# Antibody contacts with a colicin/pyocin immunity protein

The target is a colicin/pyocin immunity protein from Gammaproteobacteria. The site combines a helical surface rich in charged and polar residues with loops that present hydrophobic side chains.

Target sequence: MSRDKLIKLILKIQGNEGTEEETDADIDLLVNSVLDPEAVDYIFHHEWTADFIADKIISYTPMVL

Starting antibody Fv: VH: QVQLVQSGAEVKKPGSSVKVSCKASGGSIDGLVISWVRQAPGQGLEWMGWIAALIGKTNYAQKFQGRVIITADESSNTAYMELNSLKSEDTAVYYCAKIRLTVSRRGGSYSTAYMDIWGQGTMVTVSS VL: DIVLTQTPLSLPVSLGDQASISCRSSQSLLDSNGNNYLHWYLQKPGQSPKLLIYKGSDRASGVPDRFSGSGSGTDFTLKISRVEAEDLGVYFCSQGSPYYPVTFGAGTKLELK

Modelled complex:
Amino acid sequence: MSRDKLIKLILKIQGNEGTEEETDADIDLLVNSVLDPEAVDYIFHHEWTADFIADKIISYTPMVL
Amino acid sequence: QVQLVQSGAEVKKPGSSVKVSCKASGGSIDGLVISWVRQAPGQGLEWMGWIAALIGKTNYAQKFQGRVIITADESSNTAYMELNSLKSEDTAVYYCAKIRLTVSRRGGSYSTAYMDIWGQGTMVTVSS
Amino acid sequence: DIVLTQTPLSLPVSLGDQASISCRSSQSLLDSNGNNYLHWYLQKPGQSPKLLIYKGSDRASGVPDRFSGSGSGTDFTLKISRVEAEDLGVYFCSQGSPYYPVTFGAGTKLELK
Repeated sequence: MSRDKLIKLILKIQGNEGTEEETDADIDLLVNSVLDPEAVDYIFHHEWTADFIADKIISYTPMVL
Repeated sequence: QVQLVQSGAEVKKPGSSVKVSCKASGGSIDGLVISWVRQAPGQGLEWMGWIAALIGKTNYAQKFQGRVIITADESSNTAYMELNSLKSEDTAVYYCAKIRLTVSRRGGSYSTAYMDIWGQGTMVTVSS
Repeated sequence: DIVLTQTPLSLPVSLGDQASISCRSSQSLLDSNGNNYLHWYLQKPGQSPKLLIYKGSDRASGVPDRFSGSGSGTDFTLKISRVEAEDLGVYFCSQGSPYYPVTFGAGTKLELK
């Protein structure tokens, strides 16, 4: 369930040809819904599928120092 | 605007467990990272951990690893913090807080985490 | 963990005084884009903490401009230009680095002389 919601959000960001405000709102939602600080970079700096990006985000292990 | 309302005060015996709830309103909990912070009487703030409710992923402070369980339930729009094997030094007010993460446009920036919305706090008293 | 050291721990003032609170970090809180992961909270007596300053210098919504945050990297300062009765309470610095656990300073109690 939650993986599917994350994939849908990533797909919306990847394919969002709308206003800059609409895309920024979706990016803001993504950033505030996950722990991986690099989630946005996966979308914009790679040619990865939404499924692959979602799995990277879900598998992210926070550092403990 | 999101609001966080916590469950009521609790009195517990040493060795028992407590589960504090944090109900969100004004938005889905799946769009939130919920942090838990406690404050012993007359003391400072101590971060316990957080949960990305959408994916159920948690990060715990080392001090609480093995004793704390943070969960979220989309159907009730509620996050929970359970602290096990209670001791008198666990007497504190427990807060949930919404994490705000900021990024610049289209990536290329760190997200910095701060707590912009706080619950009212839940007093947990552990008495022998 | 990133350790935050606040000074002073207690700051007695008269109303109308300028107040200054320091927070020193054991590691740089400056990211590669020039943003600082340092935040300030005010906890008034009997209340939850509330966000006051984020990213070192940005005031949260509704925070009066008599509050200012400054500094970068390891050394940060919160200043109140004219202390009012509503400003009394405990001030905490906090760091929110995405790669480290969240930590807080020990707090500075701003109180009347």

Numbering is sequential along each chain and follows no antibody scheme. All structures and binding effects are computed and would need confirmation by experiment. Each candidate is made from, and compared with, the best design so far, called the incumbent.

## Around target Asn32 and Leu35

In the model, heavy Thr58Ala renders the binder stickier toward the target. This CDR-H2 threonine only grazes target Leu35 and Pro62, and alanine only grazes Leu35, so the contacts do not explain the gain. The candidate becomes the incumbent.

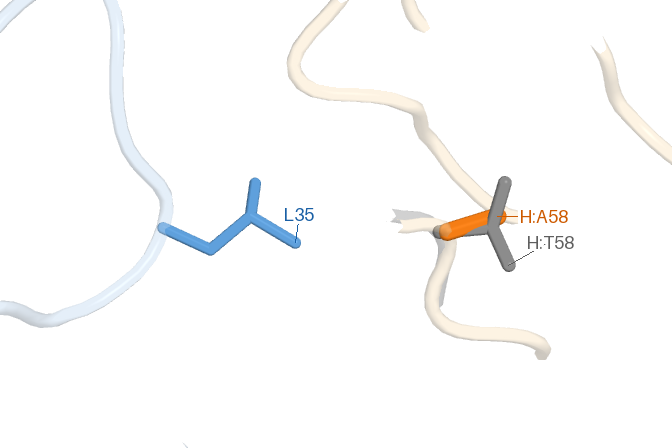
Heavy Thr58Ala beside target Leu35, with the old side chain gray, the new one orange and the target blue. Only one of the repeated predictions is pictured each time, with dashes for its possible hydrogen bonds; some don't hold up in repeat predictions, and the text doesn't count them.

Consider heavy Val33Asn and Trp50Tyr with light Tyr100Ser, which together are predicted to worsen binding. Heavy Val33 and Trp50 both rest against target Leu35, while light Tyr100 has no stable partner. The candidate cannot be placed reliably, so poorer hydrophobic cover of Leu35 is only a possible cause.

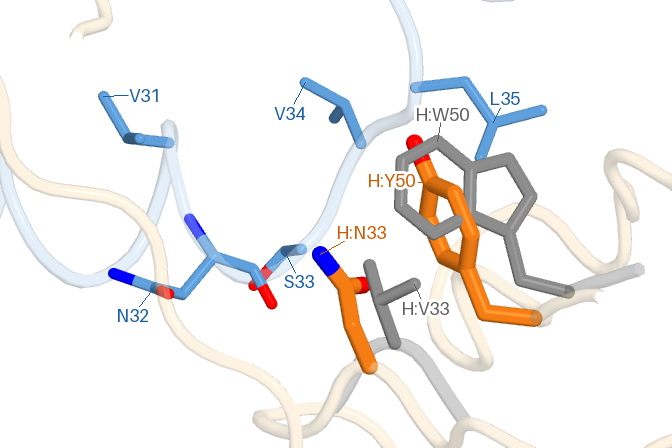
Heavy Val33Asn and Trp50Tyr with target Val31 through Leu35.

Heavy Val33Asn alone yields a binder expected to grip the target less firmly than the incumbent. Besides touching target Leu35, this CDR-H1 valine forms a backbone-to-backbone hydrogen bond with target Asn32. The new pose is uncertain, but with these neighbors a polar amide may replace the nonpolar contact poorly.

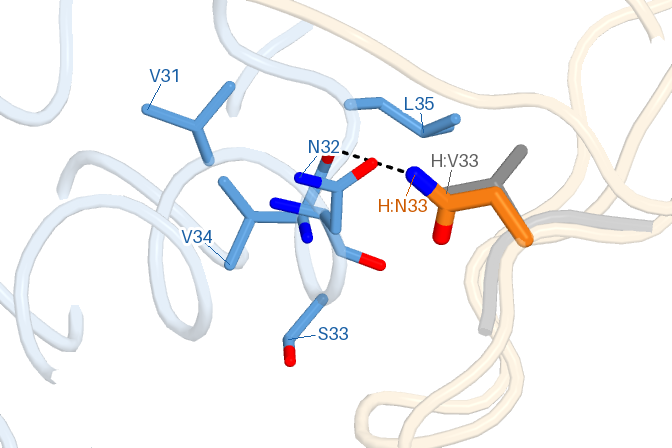
Heavy Val33Asn near target Asn32 and Leu35.

Predicted binding after heavy Leu32Tyr, Val33Asn and Ser111Leu deteriorates sharply. Heavy Leu32 and Ser111 merely brush target Asn32 and Val31, respectively, and the candidate has no dependable pose. The loss exceeds that of Val33Asn alone, suggesting that one or both bulkier residues add a cost in this combination.

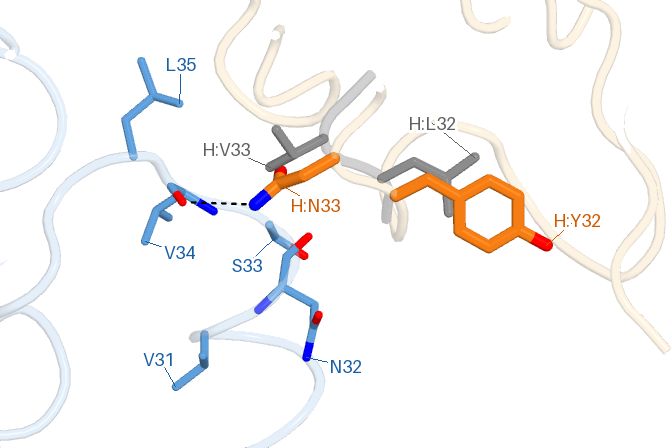
Heavy Val33Asn and Leu32Tyr with target Val31 through Leu35.

As modelled, heavy Arg100Gln leaves the binder about as sticky as before. The CDR-H3 arginine forms a salt bridge with target Asp28 and a hydrogen bond with Asn32, whereas glutamine just reaches Asn32. Those polar bonds may do little more than repay the cost of displacing water. The incumbent keeps arginine.

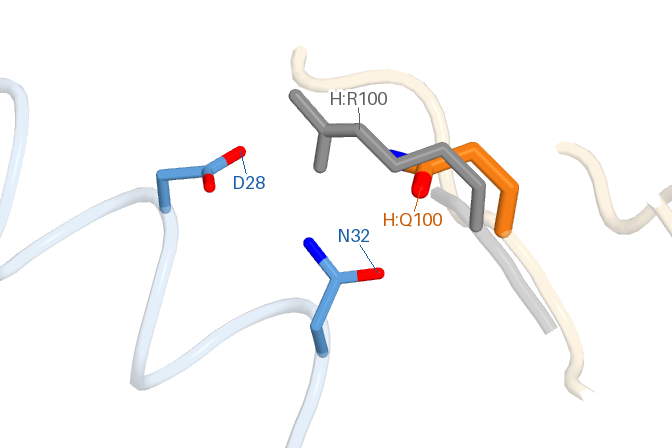
Heavy Arg100Gln with target Asp28 and Asn32.

## CDR-H2 and the surface it faces

Consider heavy Leu54Tyr, which is predicted to worsen binding greatly. Leucine nestles among target Lys5, Leu6 and Ser33 while its backbone hydrogen-bonds to Ser2. No reliable pose emerges with tyrosine, whose rigid ring may fit this spot badly.

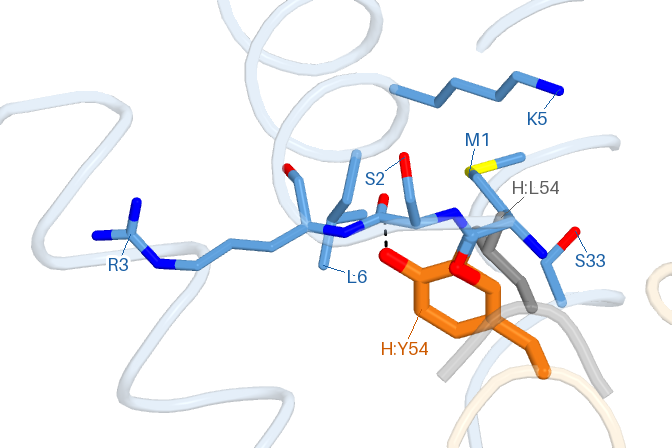
Heavy Leu54Tyr with target Ser2, Lys5, Leu6 and Ser33.

Heavy Ile55Gln yields a binder computed to grip the target far less firmly. Isoleucine makes a hydrophobic contact with target Ile58. Glutamine's placement is unresolved, but burying an amide against a nonpolar side chain is plausibly costly.

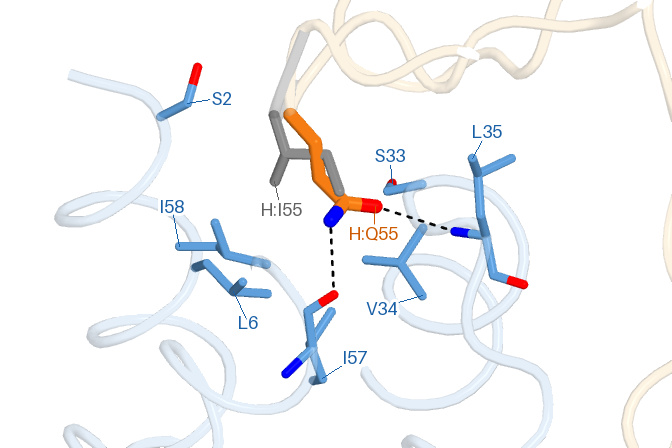
Heavy Ile55Gln near target Leu6, Val34, Ile57 and Ile58.

Modelled binding after heavy Asn59Arg deteriorates. Asparagine lies against target Leu35 and Pro62, and arginine retains only Pro62. Nearby, heavy Lys57 gains packing against target Ile58 but loses its Leu35 contact and its hydrogen bonds to the backbone of Ile58 and Tyr60. Another long, positive side chain may push that lysine aside.

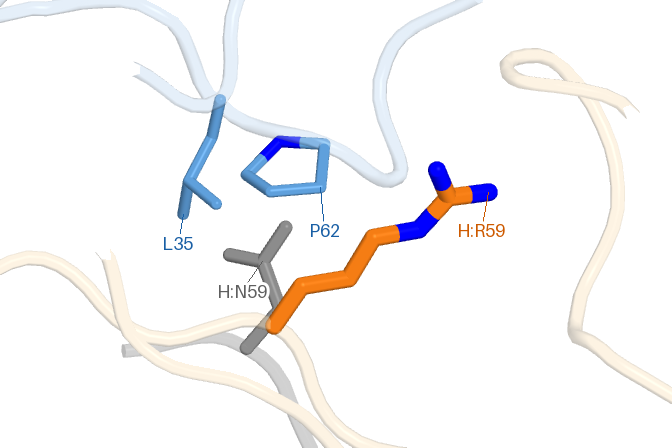
Heavy Asn59Arg with target Leu35 and Pro62.

In the prediction, heavy Trp50Tyr and Ser111Leu with light Asp58Asn render the binder less sticky. In the incumbent, heavy Trp50 covers target Leu35, heavy Ser111 skims Val31, and light Asp58 makes no lasting contact. The smaller ring could cover Leu35 less well, but the pose is uncertain and no mutation is isolated.

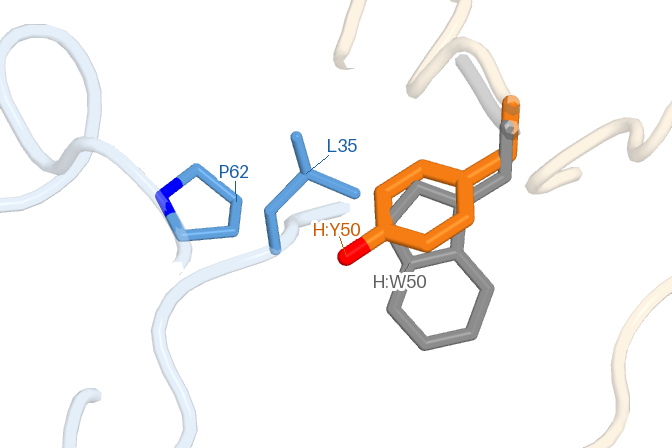
Heavy Trp50Tyr with target Leu35 and Pro62.

Consider heavy Leu54Ile and Ile55Leu with light Tyr100Pro, which are expected to worsen binding severely. The heavy mutations preserve hydrophobicity but move the branch points facing target Lys5, Leu6, Ser33 and Ile58, and the candidate finds no convincing pose. Shape may therefore matter, although proline could also distort CDR-L3 from a position without steady target contact.

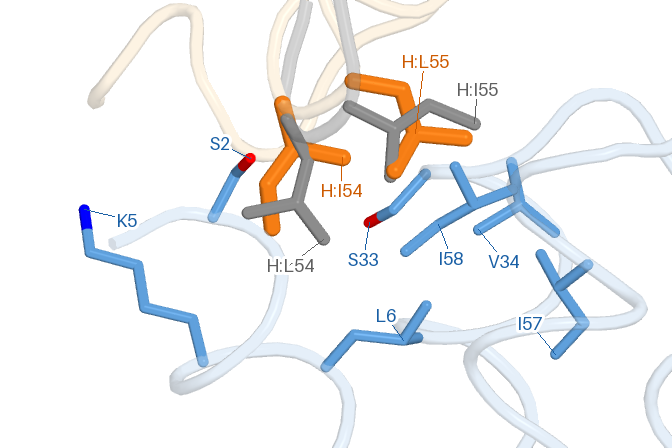
Heavy Leu54Ile and Ile55Leu near target Lys5, Leu6, Ser33 and Ile58.

Heavy Ala52Lys yields a binder with a far weaker predicted grip. Alanine's methyl group sits against target Val34 and Leu35. The lysine variant cannot be positioned with confidence, probably because this nonpolar spot has little room for a long, charged chain.

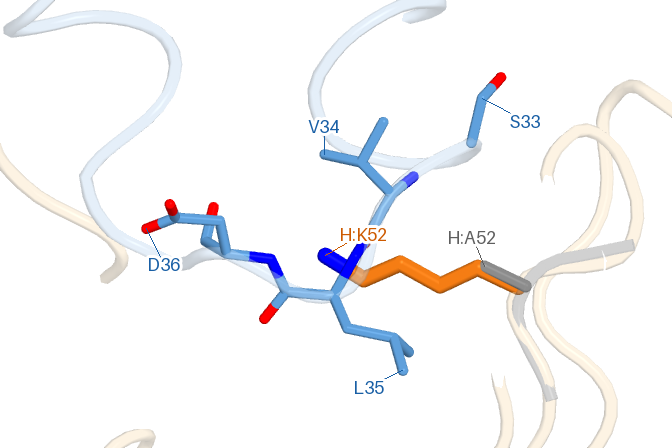
Heavy Ala52Lys, laid onto the earlier design's pose, with target Ser33 through Asp36.

Computed binding after heavy Val33Phe, Leu54Gly and Arg105Gly deteriorates steeply. Phenylalanine adds bulk where valine meets target Leu35, and Gly54 lacks the side chain that meets target Lys5, Leu6 and Ser33. Heavy Arg105 has no persistent contact to lose. Crowding and lost packing are both plausible, with no trustworthy pose to distinguish them.

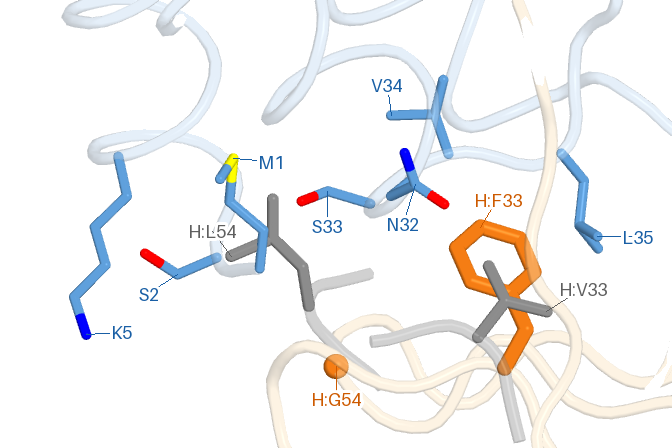
Heavy Val33Phe and Leu54Gly near target Lys5, Asn32, Ser33 and Leu35.

By calculation, heavy Leu54His with light Tyr99Met and Tyr100Ile renders the binder much less sticky. Histidine puts a polar ring in leucine's niche, and methionine lacks the hydroxyl of light Tyr99, which hydrogen-bonds to target Glu38 and leans on Pro37. Either could matter more than replacing the unengaged light Tyr100, but the new arrangement is undetermined.

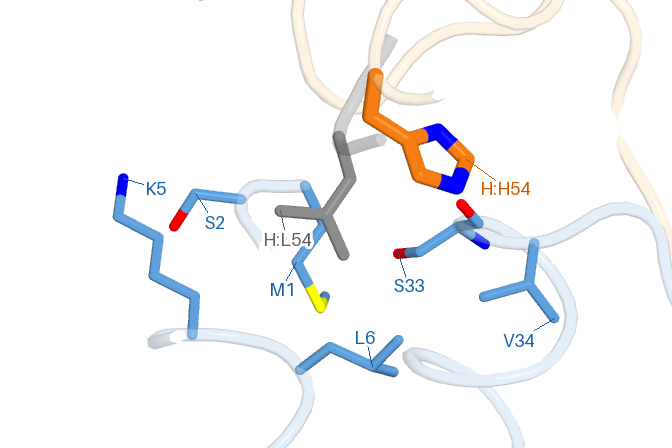
Heavy Leu54His with target Ser2, Lys5, Leu6 and Ser33.

## The heavy loops along target Val31 to Val34

Consider heavy Val33Asn, Ile99Val and Leu101Lys, which together are predicted to improve binding greatly. Like leucine, heavy Lys101 touches target Val31 and bonds through its backbone to Asn32, but it trades packing against Asn32 for a hydrogen bond to the Val34 backbone. Its ammonium group may suit a carbonyl just beyond the end of a helix.

Heavy Asn33 keeps the backbone bond to target Asn32, which heavy Val99, like isoleucine, only grazes. Heavy positions 33 and 50 lose their packing against target Leu35, while heavy Ile55 gains contact with Val34. Since Val33Asn alone is unfavorable, its companions apparently offset or alter its effect, though neither is tested separately. All three mutations enter the incumbent.

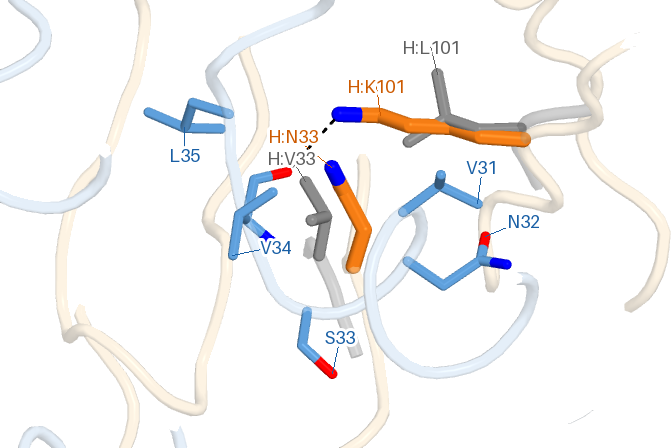
Heavy Leu101Lys and Val33Asn with target Val31 through Leu35.

Heavy Leu54Ala, Ile55Val and Arg100Met yield a binder expected to grip far less firmly. Heavy Ala54 keeps target Ser33 but exchanges Ser2 and Lys5 for Met1, heavy Val55 loses target Val34, and heavy Met100 gives up the salt bridge to target Asp28. Heavy Asp30 and Glu74 also lose their salt bridges to target Lys5. Despite new contacts with target Met63, the shorter side chains may seat CDR-H2 poorly.

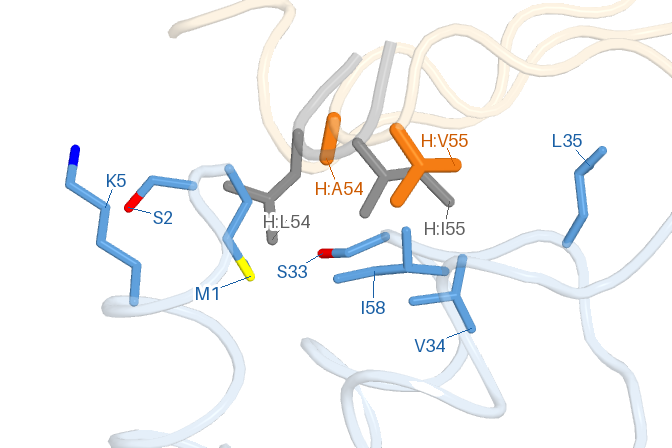
Heavy Leu54Ala and Ile55Val near target Met1, Lys5, Ser33 and Val34.

Predicted binding after heavy Leu32Tyr improves. Tyrosine, like leucine, makes only glancing contact with target Asn32, so the benefit is probably indirect, perhaps through the seating of CDR-H1. Heavy Asp30 gains a backbone hydrogen bond to target Ser33, heavy Asn33 adds a bond to the target Asn32 backbone, and heavy Trp50 regains target Leu35, while heavy Asn59 loses target Leu65. The mutation is kept, and its earlier appearance in an unfavorable trio suggests that context matters.

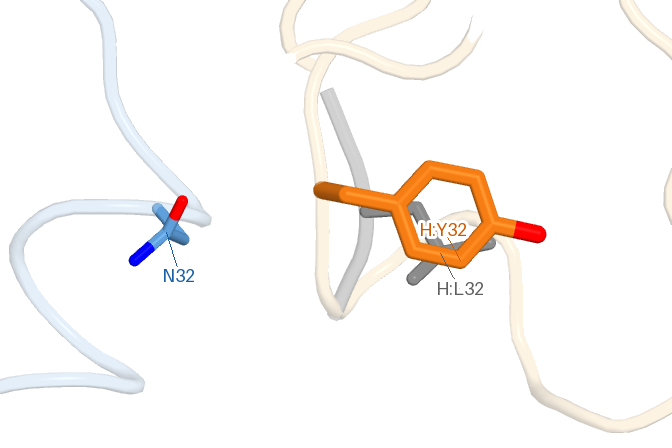
Heavy Leu32Tyr beside target Asn32.

## The whole interface

The best design carries heavy Leu32Tyr, Val33Asn, Thr58Ala, Ile99Val and Leu101Lys. It is predicted to bind far better than the start, with a confidently modelled interface.

Final sequence: VH: QVQLVQSGAEVKKPGSSVKVSCKASGGSIDGYNISWVRQAPGQGLEWMGWIAALIGKANYAQKFQGRVIITADESSNTAYMELNSLKSEDTAVYYCAKVRKTVSRRGGSYSTAYMDIWGQGTMVTVSS VL: DIVLTQTPLSLPVSLGDQASISCRSSQSLLDSNGNNYLHWYLQKPGQSPKLLIYKGSDRASGVPDRFSGSGSGTDFTLKISRVEAEDLGVYFCSQGSPYYPVTFGAGTKLELK

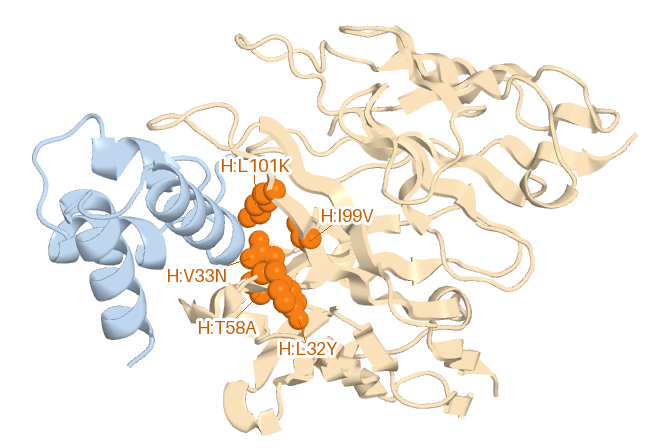
The final complex, with the target pale blue, the binder pale orange and side chains that differ from the start as orange spheres.

The predictions favor a closely fitted, nonpolar CDR-H2: small heavy Ala52 against target Val34 and Leu35, heavy Leu54 against target Lys5 and Ser33, and heavy Ile55 against target Val34 and Ile58. They prefer asparagine to arginine at heavy position 59, beside target Pro62. Support for aromatic heavy Trp50 and light Tyr99 comes only from combined mutations, and heavy Arg100 tolerates glutamine.

Along target Val31 to Val34, they favor hydrogen bonds to the backbone from heavy Asn33 and Lys101, accompanied by heavy Val99 and Tyr32. They disfavor introducing heavy Asn33 alone, a long charged residue at heavy position 52, a polar amide at heavy position 55, and every tested candidate that replaces heavy Leu54.